Designing an antibody Fv against a Lachnospiraceae DUF3846 domain-containing protein

Target sequence: MIALFLDMENDEVRIVTVNGLQNYCRLIGCDCIEIVNREIRGKRYDIICDDEGLLKAEPQVSAVNGRGEAMLVGNLIICGEADADGNETSLAEEDIIHIRQSILILPTINNPSFHHILCFTEY

Starting antibody: VH: QVQLQQWGAGLLKPSETLSLTCAVYGGMSISDFWSWIRQPPGKGLEWIGEILYSGFANYNPSLKSRVTISVDTSKNQFSLKLSSVTAADTAVYYCAREKQKIGSIYFGNWGQGTLVTVSS VL: DVVMTQSPLSLPVTPGEPASISCRSSQSPPNSLLQNGLDWYLQKPGQSPQLLIYLISNRFSGVPDRFSGSGSGTDFTLKISRVEAEDVGVYYCMQYLGNQFTFGQGTKVEIK

This is the structural model for those sequences.
């Protein structure tokens, strides 16, 4: 399926083709992923993330809500909502533009070890 | 190392169609967007539109009715057509590569520019 | 639509002296904790534009450290600590907002 990959380590946004749990874990960089459904500018998407991300020593915030509150950490894979069989679906190309508009910065101050560039997603 | 080189006709009459091509050396990624940007003489920069490797295009609303951007992935080229030109379309036209950073999208690589003059 | 307003539009400078260019965006961030990105470009005479600063304050590869960017909210500044003759040209701020790329009007920096 076609998805959008937010690479927090390399500070990049990429279009990727993913085909199951092995690809999810490799891109996210963890052994256990979580899938959450979120609304971004009025459209709902499934977001694949690290299930244990908040338990790690230095979680890097990658998604916030409309009030700027931290919601997700680490690398993200953004794809279409699950179908009737529970399988994630491809993004349409219009969704790539729609999501791209929602990536902002959450500036960090007072602690250089937590100075991160953050991805904003609204729900 | 991505490099852009552009070409096309530099002199047009009113009502003709502007046609420019940009060649991409170093390859076109499926993740890259490719833009056209113009600069009327003595004026600032205006973004025209962008295209994804897949052929999906997005345009400046002020030009959308007259502009078409296309990609030829077999040649690593993308092109601009602007229909029904007038003297107001006289500008230097640039192709550019977009870099997709988290929180920023910027034009990291630019073509050399092509002056297109529309006679009055 | 997003409007990017630069000040000044013309900036005559003496080599070795500092220079400062302001850019204001008409589009506020969604809240006080979030920030929109902003980039700075230089177009030297007879050349294509080149990236100087991205994400408000990050110097692009090869850009001298006399260039620095800052800002928050809707107000941004490019500073040149000691202007050199090779710094002449037109400086543009730019944002990607509202599914469009919008440039400021440009600031022409020239040696007086």
């Amino acid at each position: 399926m076609i998805a959008l990959f937010l690479d927090m380590e390399n500070d990049e946004v990429r279009i990727v083709t993913v085909n199951g749990l092995q690809n999810y874990c490799r891109l996210i960089g963890c052994d256990c992923i979580e899938i959450v459904n979120r609304e971004i500018r009025g459209k709902r998407y499934d977001i694949i993330c690290d299930d244990e991300g908040l338990l790690k020593a230095e979680p890097q915030v990658s998604a916030v809500n409309g009030r700027g509150e931290a919601m997700l950490v680490g690398n993200l894979i953004i794809c279409g909502e699950a179908d009737a069989d529970g399988n994630e679906t491809s993004l349409a190309e219009e969704d790539i533009i729609h999501i791209r508009q929602s990536i902002l910065i959450l500036p960090t101050i007072n602690n250089p070890s937590f100075h991160h560039i953050l991805c904003f997603t609204e729900y | 190392q991505v490099q852009l080189q552009q070409w096309g006709a530099g002199l047009l009459k009113p009502s003709e169609t502007l046609s420019l091509t940009c060649a991409v050396y170093g390859g076109m990624s499926i993740s890259d967007f490719w833009s056209w940007i113009r600069q009327p003489p003595g004026k600032g920069l205006e973004w025209i539109g962008e295209i994804l490797y897949s052929g999906f295009a997005n345009y400046n609303p002020s030009l959308k009715s007259r502009v078409t951007i296309s990609v030829d992935t077999s040649k690593n080229q993308f092109s601009l057509k602007l229909s029904s030109v007038t003297a107001a379309d006289t500008a230097v036209y640039y192709c550019a590569r977009e870099k997709q950073k988290i929180g920023s999208i910027y034009f990291g690589n630019w073509g050399q520019g092509t002056l297109v003059t529309v006679s009055s | 639509d997003v409007v990017m307003t630069q000040s000044p539009l013309s900036l005559p400078v003496t080599p070795g002296e500092p220079a400062s260019i302001s850019c204001r965006s008409s589009q506020s961030p969604p809240n006080s904790l979030l920030q929109n990105g902003l980039d700075w470009y230089l177009q030297k005479p007879g050349q294509s534009p080149q990236l100087l600063i991205y994400l408000i304050s990050n110097r692009f590869s090869g850009v001298p450290d006399r260039f620095s960017g800052s800002g928050s909210g809707t107000d941004f500044t490019l500073k040149i600590s000691r202007v050199e003759a090779e710094d002449v040209g037109v400086y543009y701020c730019m944002q990607y907002l509202g599914n469009q790329f919008t440039f400021g009007q440009g600031t022409k920096v020239e040696i007086k």

Antibody residues are labelled HC (heavy chain) or LC (light chain) and numbered sequentially along each chain; unlabelled residues are the target's. The site includes a strand around D11 to I15, which pairs with the CDR-H3 backbone, and a helix whose R100 forms salt bridges with HC E50 and HC E98. The light chain covers a hydrophobic stretch, L104 to P107.

All structures here, and all gains, losses and ties, are computed rather than measured. Each variant is made from and compared with the parent sequence, the best design so far.

1. What happens when HC F56Y, HC I102L, LC N31H and LC L55K are combined? HC F56 lies against E93, E94 and I97, and HC I102 against residues including L6, M8 and I117. LC N31 hydrogen-bonds to the G66 backbone, and LC L55 touches I105. Result: The modelled interaction gets much weaker. No reliable pose emerges, so blame is uncertain, though a charged lysine may suit hydrophobic I105 poorly.

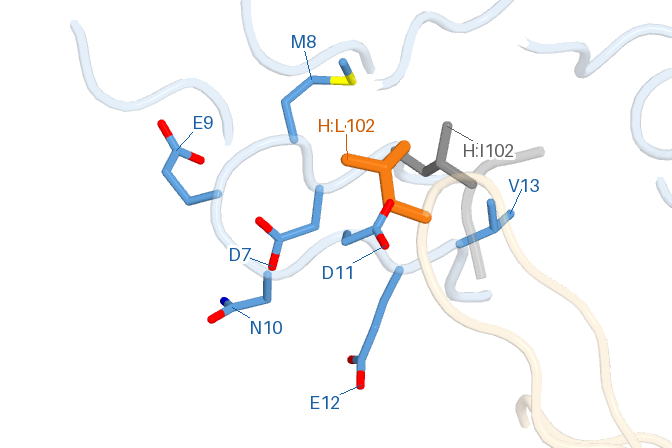
HC I102L overlaid on the parent's pose near D7 to V13, with the old side chain gray, the new orange and the target blue. The close-ups each come from a single predicted structure, whose polar contacts are dashed; some don't hold up in repeat predictions, and the text doesn't count them.

2. HC I30 grazes I15, while HC S31 touches R14 and hydrogen-bonds to the I15 backbone. What do HC I30S and HC S31F do? Result: This variant is predicted to bind far more weakly and cannot be placed with confidence. Phenylalanine may be too bulky beside the strand.

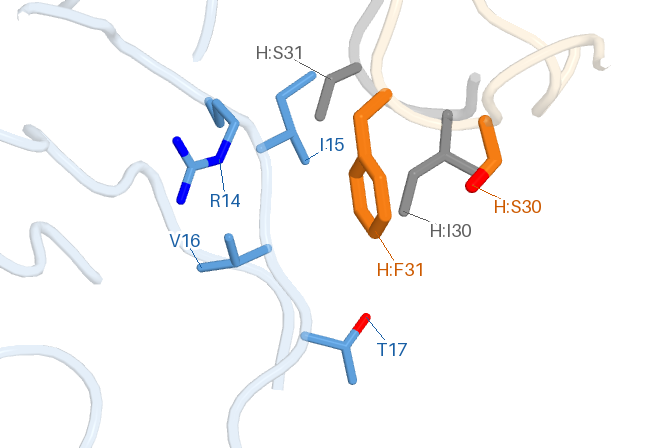
HC S31F and HC I30S beside R14, I15, V16 and T17.

3. How about HC F33I, HC I102G, LC N58K and LC G98D? HC F33 rests on I96, I97 and R100, and HC I102 has its hydrophobic contacts plus a backbone hydrogen bond with D11. LC N58 has no steady partner, and LC G98 brushes Q101. Result: The set is predicted to stabilize the complex and becomes the parent sequence. HC I33 meets I15, the LC D98 backbone bonds to Q101, and LC K58 grazes F114. HC G102 gives up the packing but keeps the D11 bond, suggesting that a side chain is dispensable there.

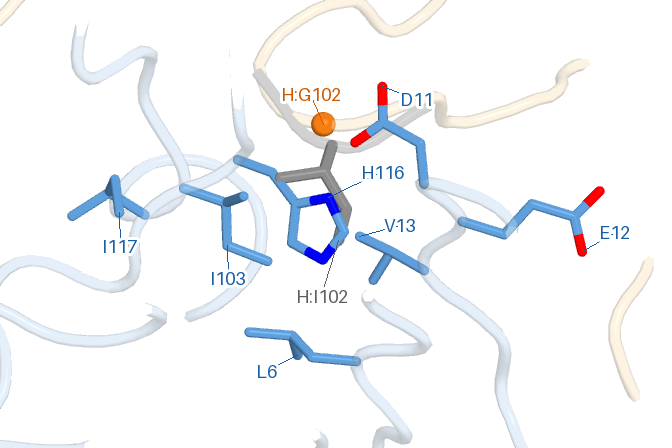
HC I102G among L6, D11, E12, I103 and I117.

4. HC W34 makes no lasting target contact, and LC N36 only skims L104 and I105. Do HC W34F and LC N36L matter? Result: The modelled interaction gets stronger, and both are kept. The contacts are unchanged and do not explain the gain.

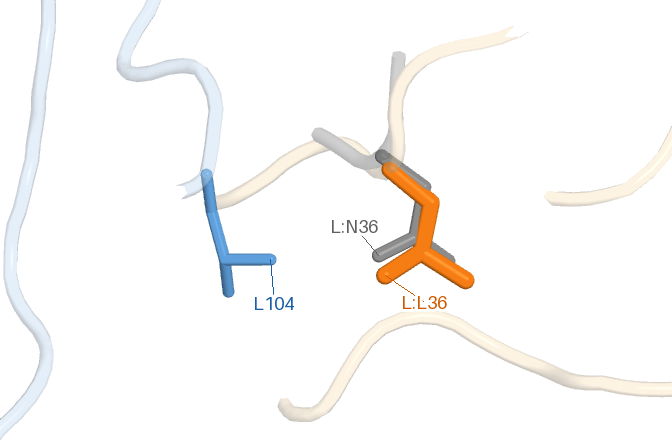
LC N36L next to L104.

5. HC F56 lies on E93 and E94, and LC I56 on I105. What follows from HC F56R with LC I56M? Result: The pair is predicted to destabilize the complex greatly, leaving no trustworthy pose. Arginine looks complementary to two glutamates, but a ring against their aliphatic portions may serve better; the methionine could also be responsible.

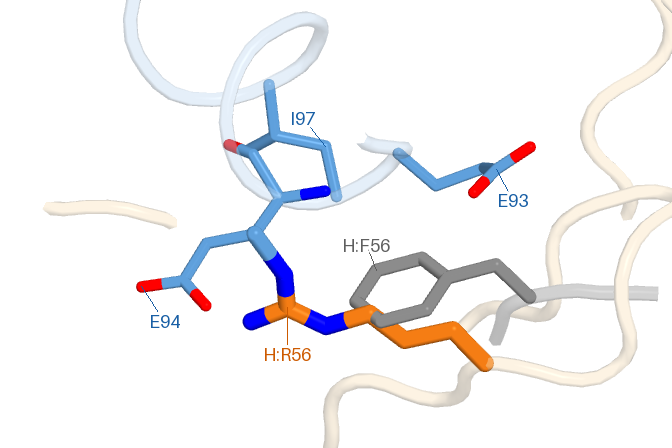
HC F56R with E93, E94 and I97.

6. What about HC K101R and LC L34Q? The lysine bonds to the N10 backbone and forms a salt bridge with E12, while the leucine sits among V64, L104, L106 and C119. Result: The variant is predicted to bind much more weakly. HC R101 keeps the salt bridge but not the N10 bond, LC Q34 touches L104 and F120, and hydrogen bonds to I15 and G66 disappear elsewhere. A polar amide in a hydrophobic patch is a plausible cost.

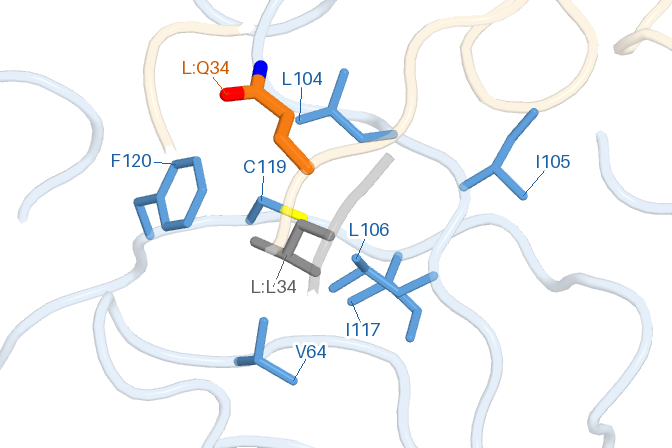
LC L34Q amid V64, L104, L106, C119 and F120.

7. LC Q35 pairs backbones with I105, LC K58 leans on F114, LC Y96 hydrogen-bonds to R100, and the LC D98 backbone bonds to Q101. How do LC Q35M, LC K58N, LC Y96L and LC D98E fare? Result: The modelled interaction gets far weaker. The I105 pairing survives, but those other contacts fade, as do hydrogen bonds from HC S54 and HC Q100. Removing the tyrosine hydroxyl may be one cause among several.

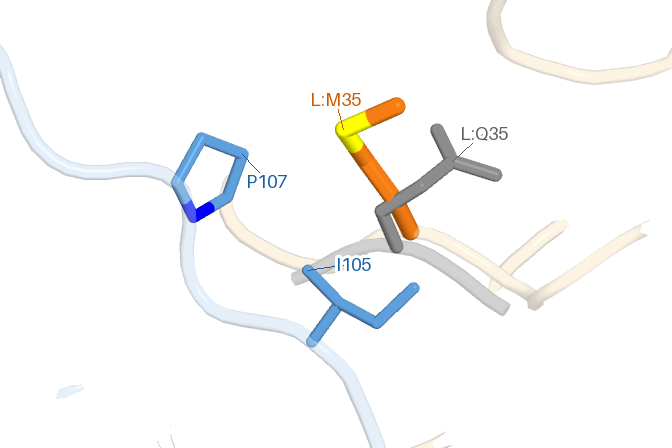
LC Q35M beside I105 and P107.

8. HC G103 just reaches I103 and L104, and HC G108 has no steady target contact. What comes of HC G103A and HC G108I? Result: This variant is predicted to bind more tightly and takes over as the parent sequence. HC A103 settles against L104 and I105, and HC K99 regains a salt bridge with E12. The added methyl probably fills a hydrophobic gap, although HC I108 may help indirectly.

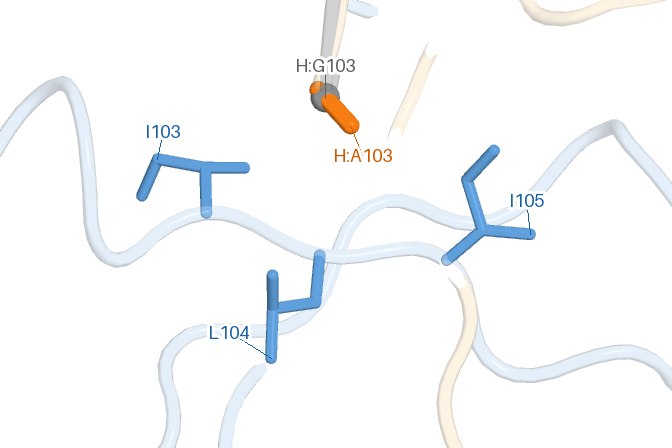
HC G103A with I103, L104 and I105.

9. What if HC I105L and LC N99I replace residues that respectively touch R100 and hydrogen-bond to Q101? Result: They are predicted to destabilize the complex severely. The pose shifts, and neither new residue holds a target contact. Isoleucine cannot make asparagine's side-chain hydrogen bond, and leucine's different branching may fit R100 less well.

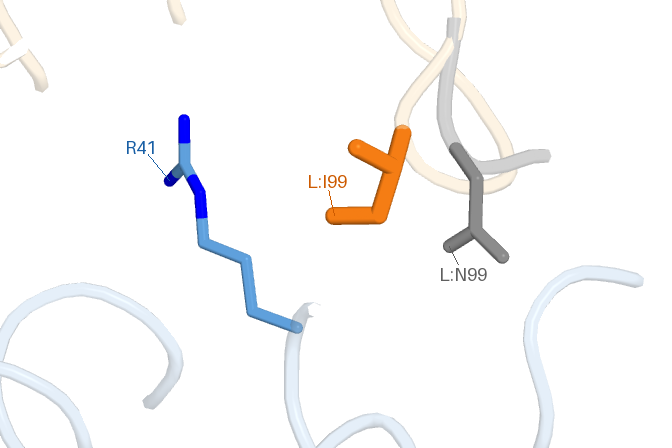
LC N99I near R41, with the earlier antibody overlaid on the variant's pose.

10. LC N31 now only brushes G66, and LC D98 bonds to Q101 through its backbone. Where do LC N31I and LC D98Q lead? Result: Predicted binding is about the same, so the parent sequence stays. LC I31 rests on G66, and LC Q98 preserves the Q101 bond, which apparently needs no negative charge.

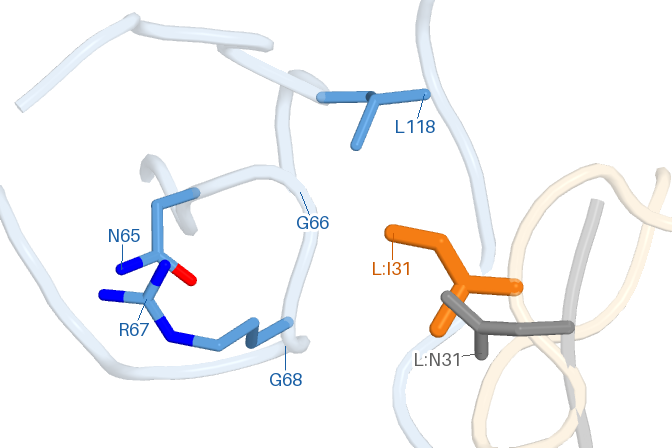
LC N31I near N65, G66, R67 and G68.

11. HC G102 offers just its backbone bond with D11, and LC N31 its glancing contact with G66. What should we expect of HC G102Y and LC N31Q? Result: The modelled interaction is essentially unchanged, and neither substitution is kept. HC Y102 adds packing against L6 and M8 and another bond to D11, while LC Q31 bonds to the G66 backbone. However, LC Y96 lets go of R100, perhaps cancelling those gains.

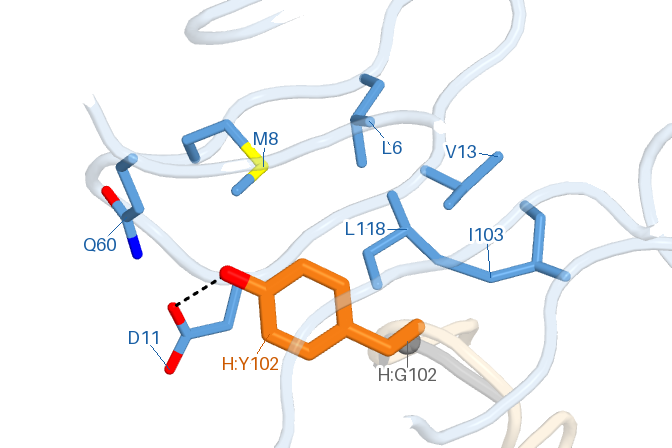
HC G102Y among L6, M8, D11 and V13.

12. How does the complex respond to HC I33L, HC Q100L, LC L34G and LC D98E? HC I33 touches I15 and R100, and HC Q100 bonds to the backbones of V13 and R100. LC L34 contacts L104, L106 and C119, and LC D98 holds Q101. Result: The antibody is predicted to bind far more weakly, with no dependable pose. Losing the glutamine amide and the light-chain leucine's packing are plausible causes.

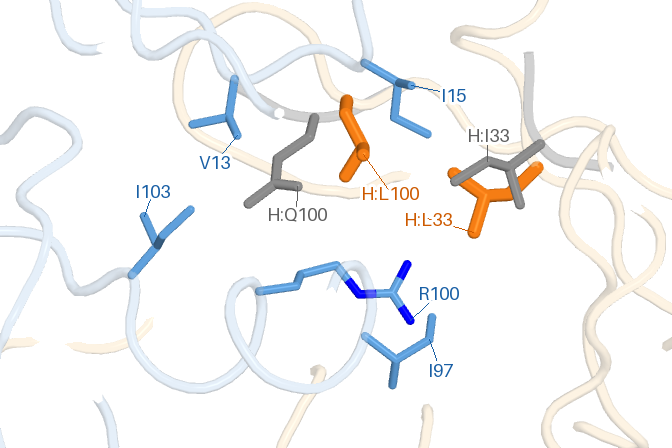
HC Q100L and HC I33L with V13, I15, I97 and R100.

13. HC A103 sits against L104 and I105, while HC I108 has no steady target partner. What is the effect of HC A103G and HC I108D? Result: The modelled interaction gets weaker. Glycine only skims the patch, and the salt bridge from HC K99 to E12 goes. This fits a useful role for the methyl, but again both positions change together.

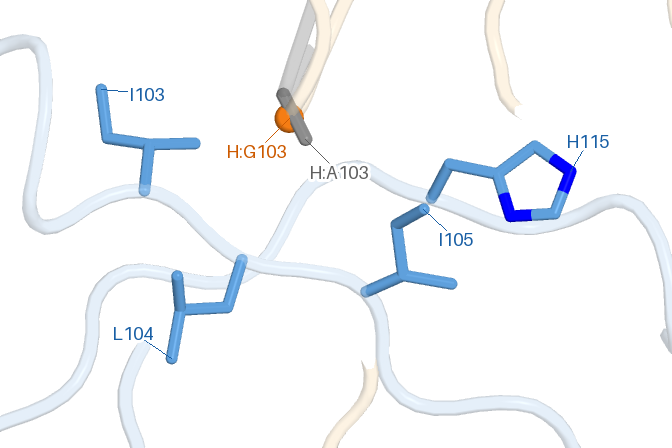
HC A103G beside I103, L104, I105 and H115.

14. What do HC F56I, HC N58Q, LC L34R and LC S57L bring? HC F56 covers E93 and E94, HC N58 grazes I97, LC L34 occupies its hydrophobic patch, and LC S57 hydrogen-bonds to S113. Result: Together they are predicted to destabilize the complex greatly. HC Q58 gains packing with I97, but HC I56 retains only E93, LC R34 only L104, and the S113 bond is lost. Charge in the hydrophobic patch is one likely penalty.

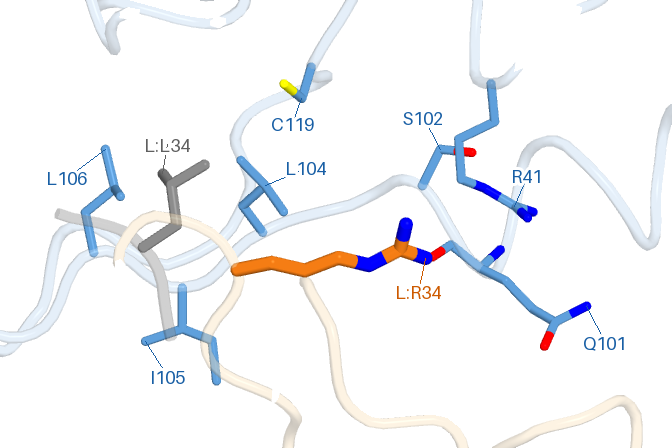
LC L34R near L104, I105, L106 and C119.

The best design is variant 8, predicted to bind far more tightly than the start. It carries HC F33I, HC W34F, HC I102G, HC G103A, HC G108I, LC N36L, LC N58K and LC G98D.

Final antibody: VH: QVQLQQWGAGLLKPSETLSLTCAVYGGMSISDIFSWIRQPPGKGLEWIGEILYSGFANYNPSLKSRVTISVDTSKNQFSLKLSSVTAADTAVYYCAREKQKGASIYFINWGQGTLVTVSS VL: DVVMTQSPLSLPVTPGEPASISCRSSQSPPNSLLQLGLDWYLQKPGQSPQLLIYLISKRFSGVPDRFSGSGSGTDFTLKISRVEAEDVGVYYCMQYLDNQFTFGQGTKVEIK

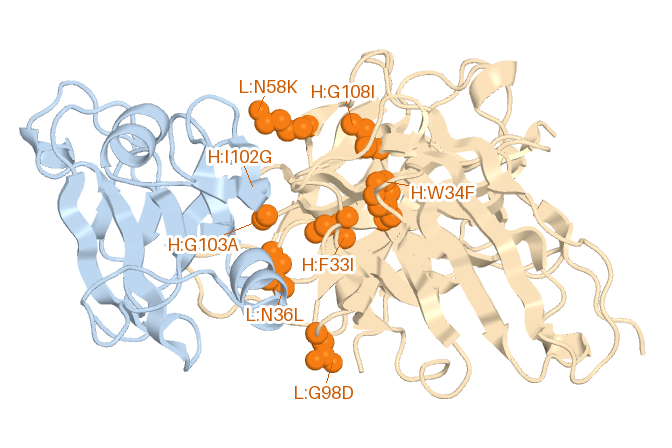
The final complex, with the target pale blue, the antibody pale orange and side chains that differ from the start as orange spheres.

What, then, does this target want? Along the strand, the predictions favor backbone pairing from HC Q100 and HC G102, a small HC S31 beside I15, and lysines at HC 99 and HC 101 facing E12. Size matters less at HC 102, where variants with glycine and tyrosine fare alike. On the helix, they favor acidic HC E50 and HC E98 at R100, supported by HC I33, HC I105 and LC Y96, with aromatic HC F56 over E93 and E94 and the LC N99 amide at Q101. Around L104 to L106, they favor nonpolar side chains: LC L34, LC L55, LC I56 and HC A103.

The predictions disfavor variants that put a polar residue or glycine at LC 34, replace HC F56, add bulk at HC 31, or remove side-chain hydrogen bonds to R100 and Q101. Because every variant combines substitutions, each of these single-position preferences remains an inference.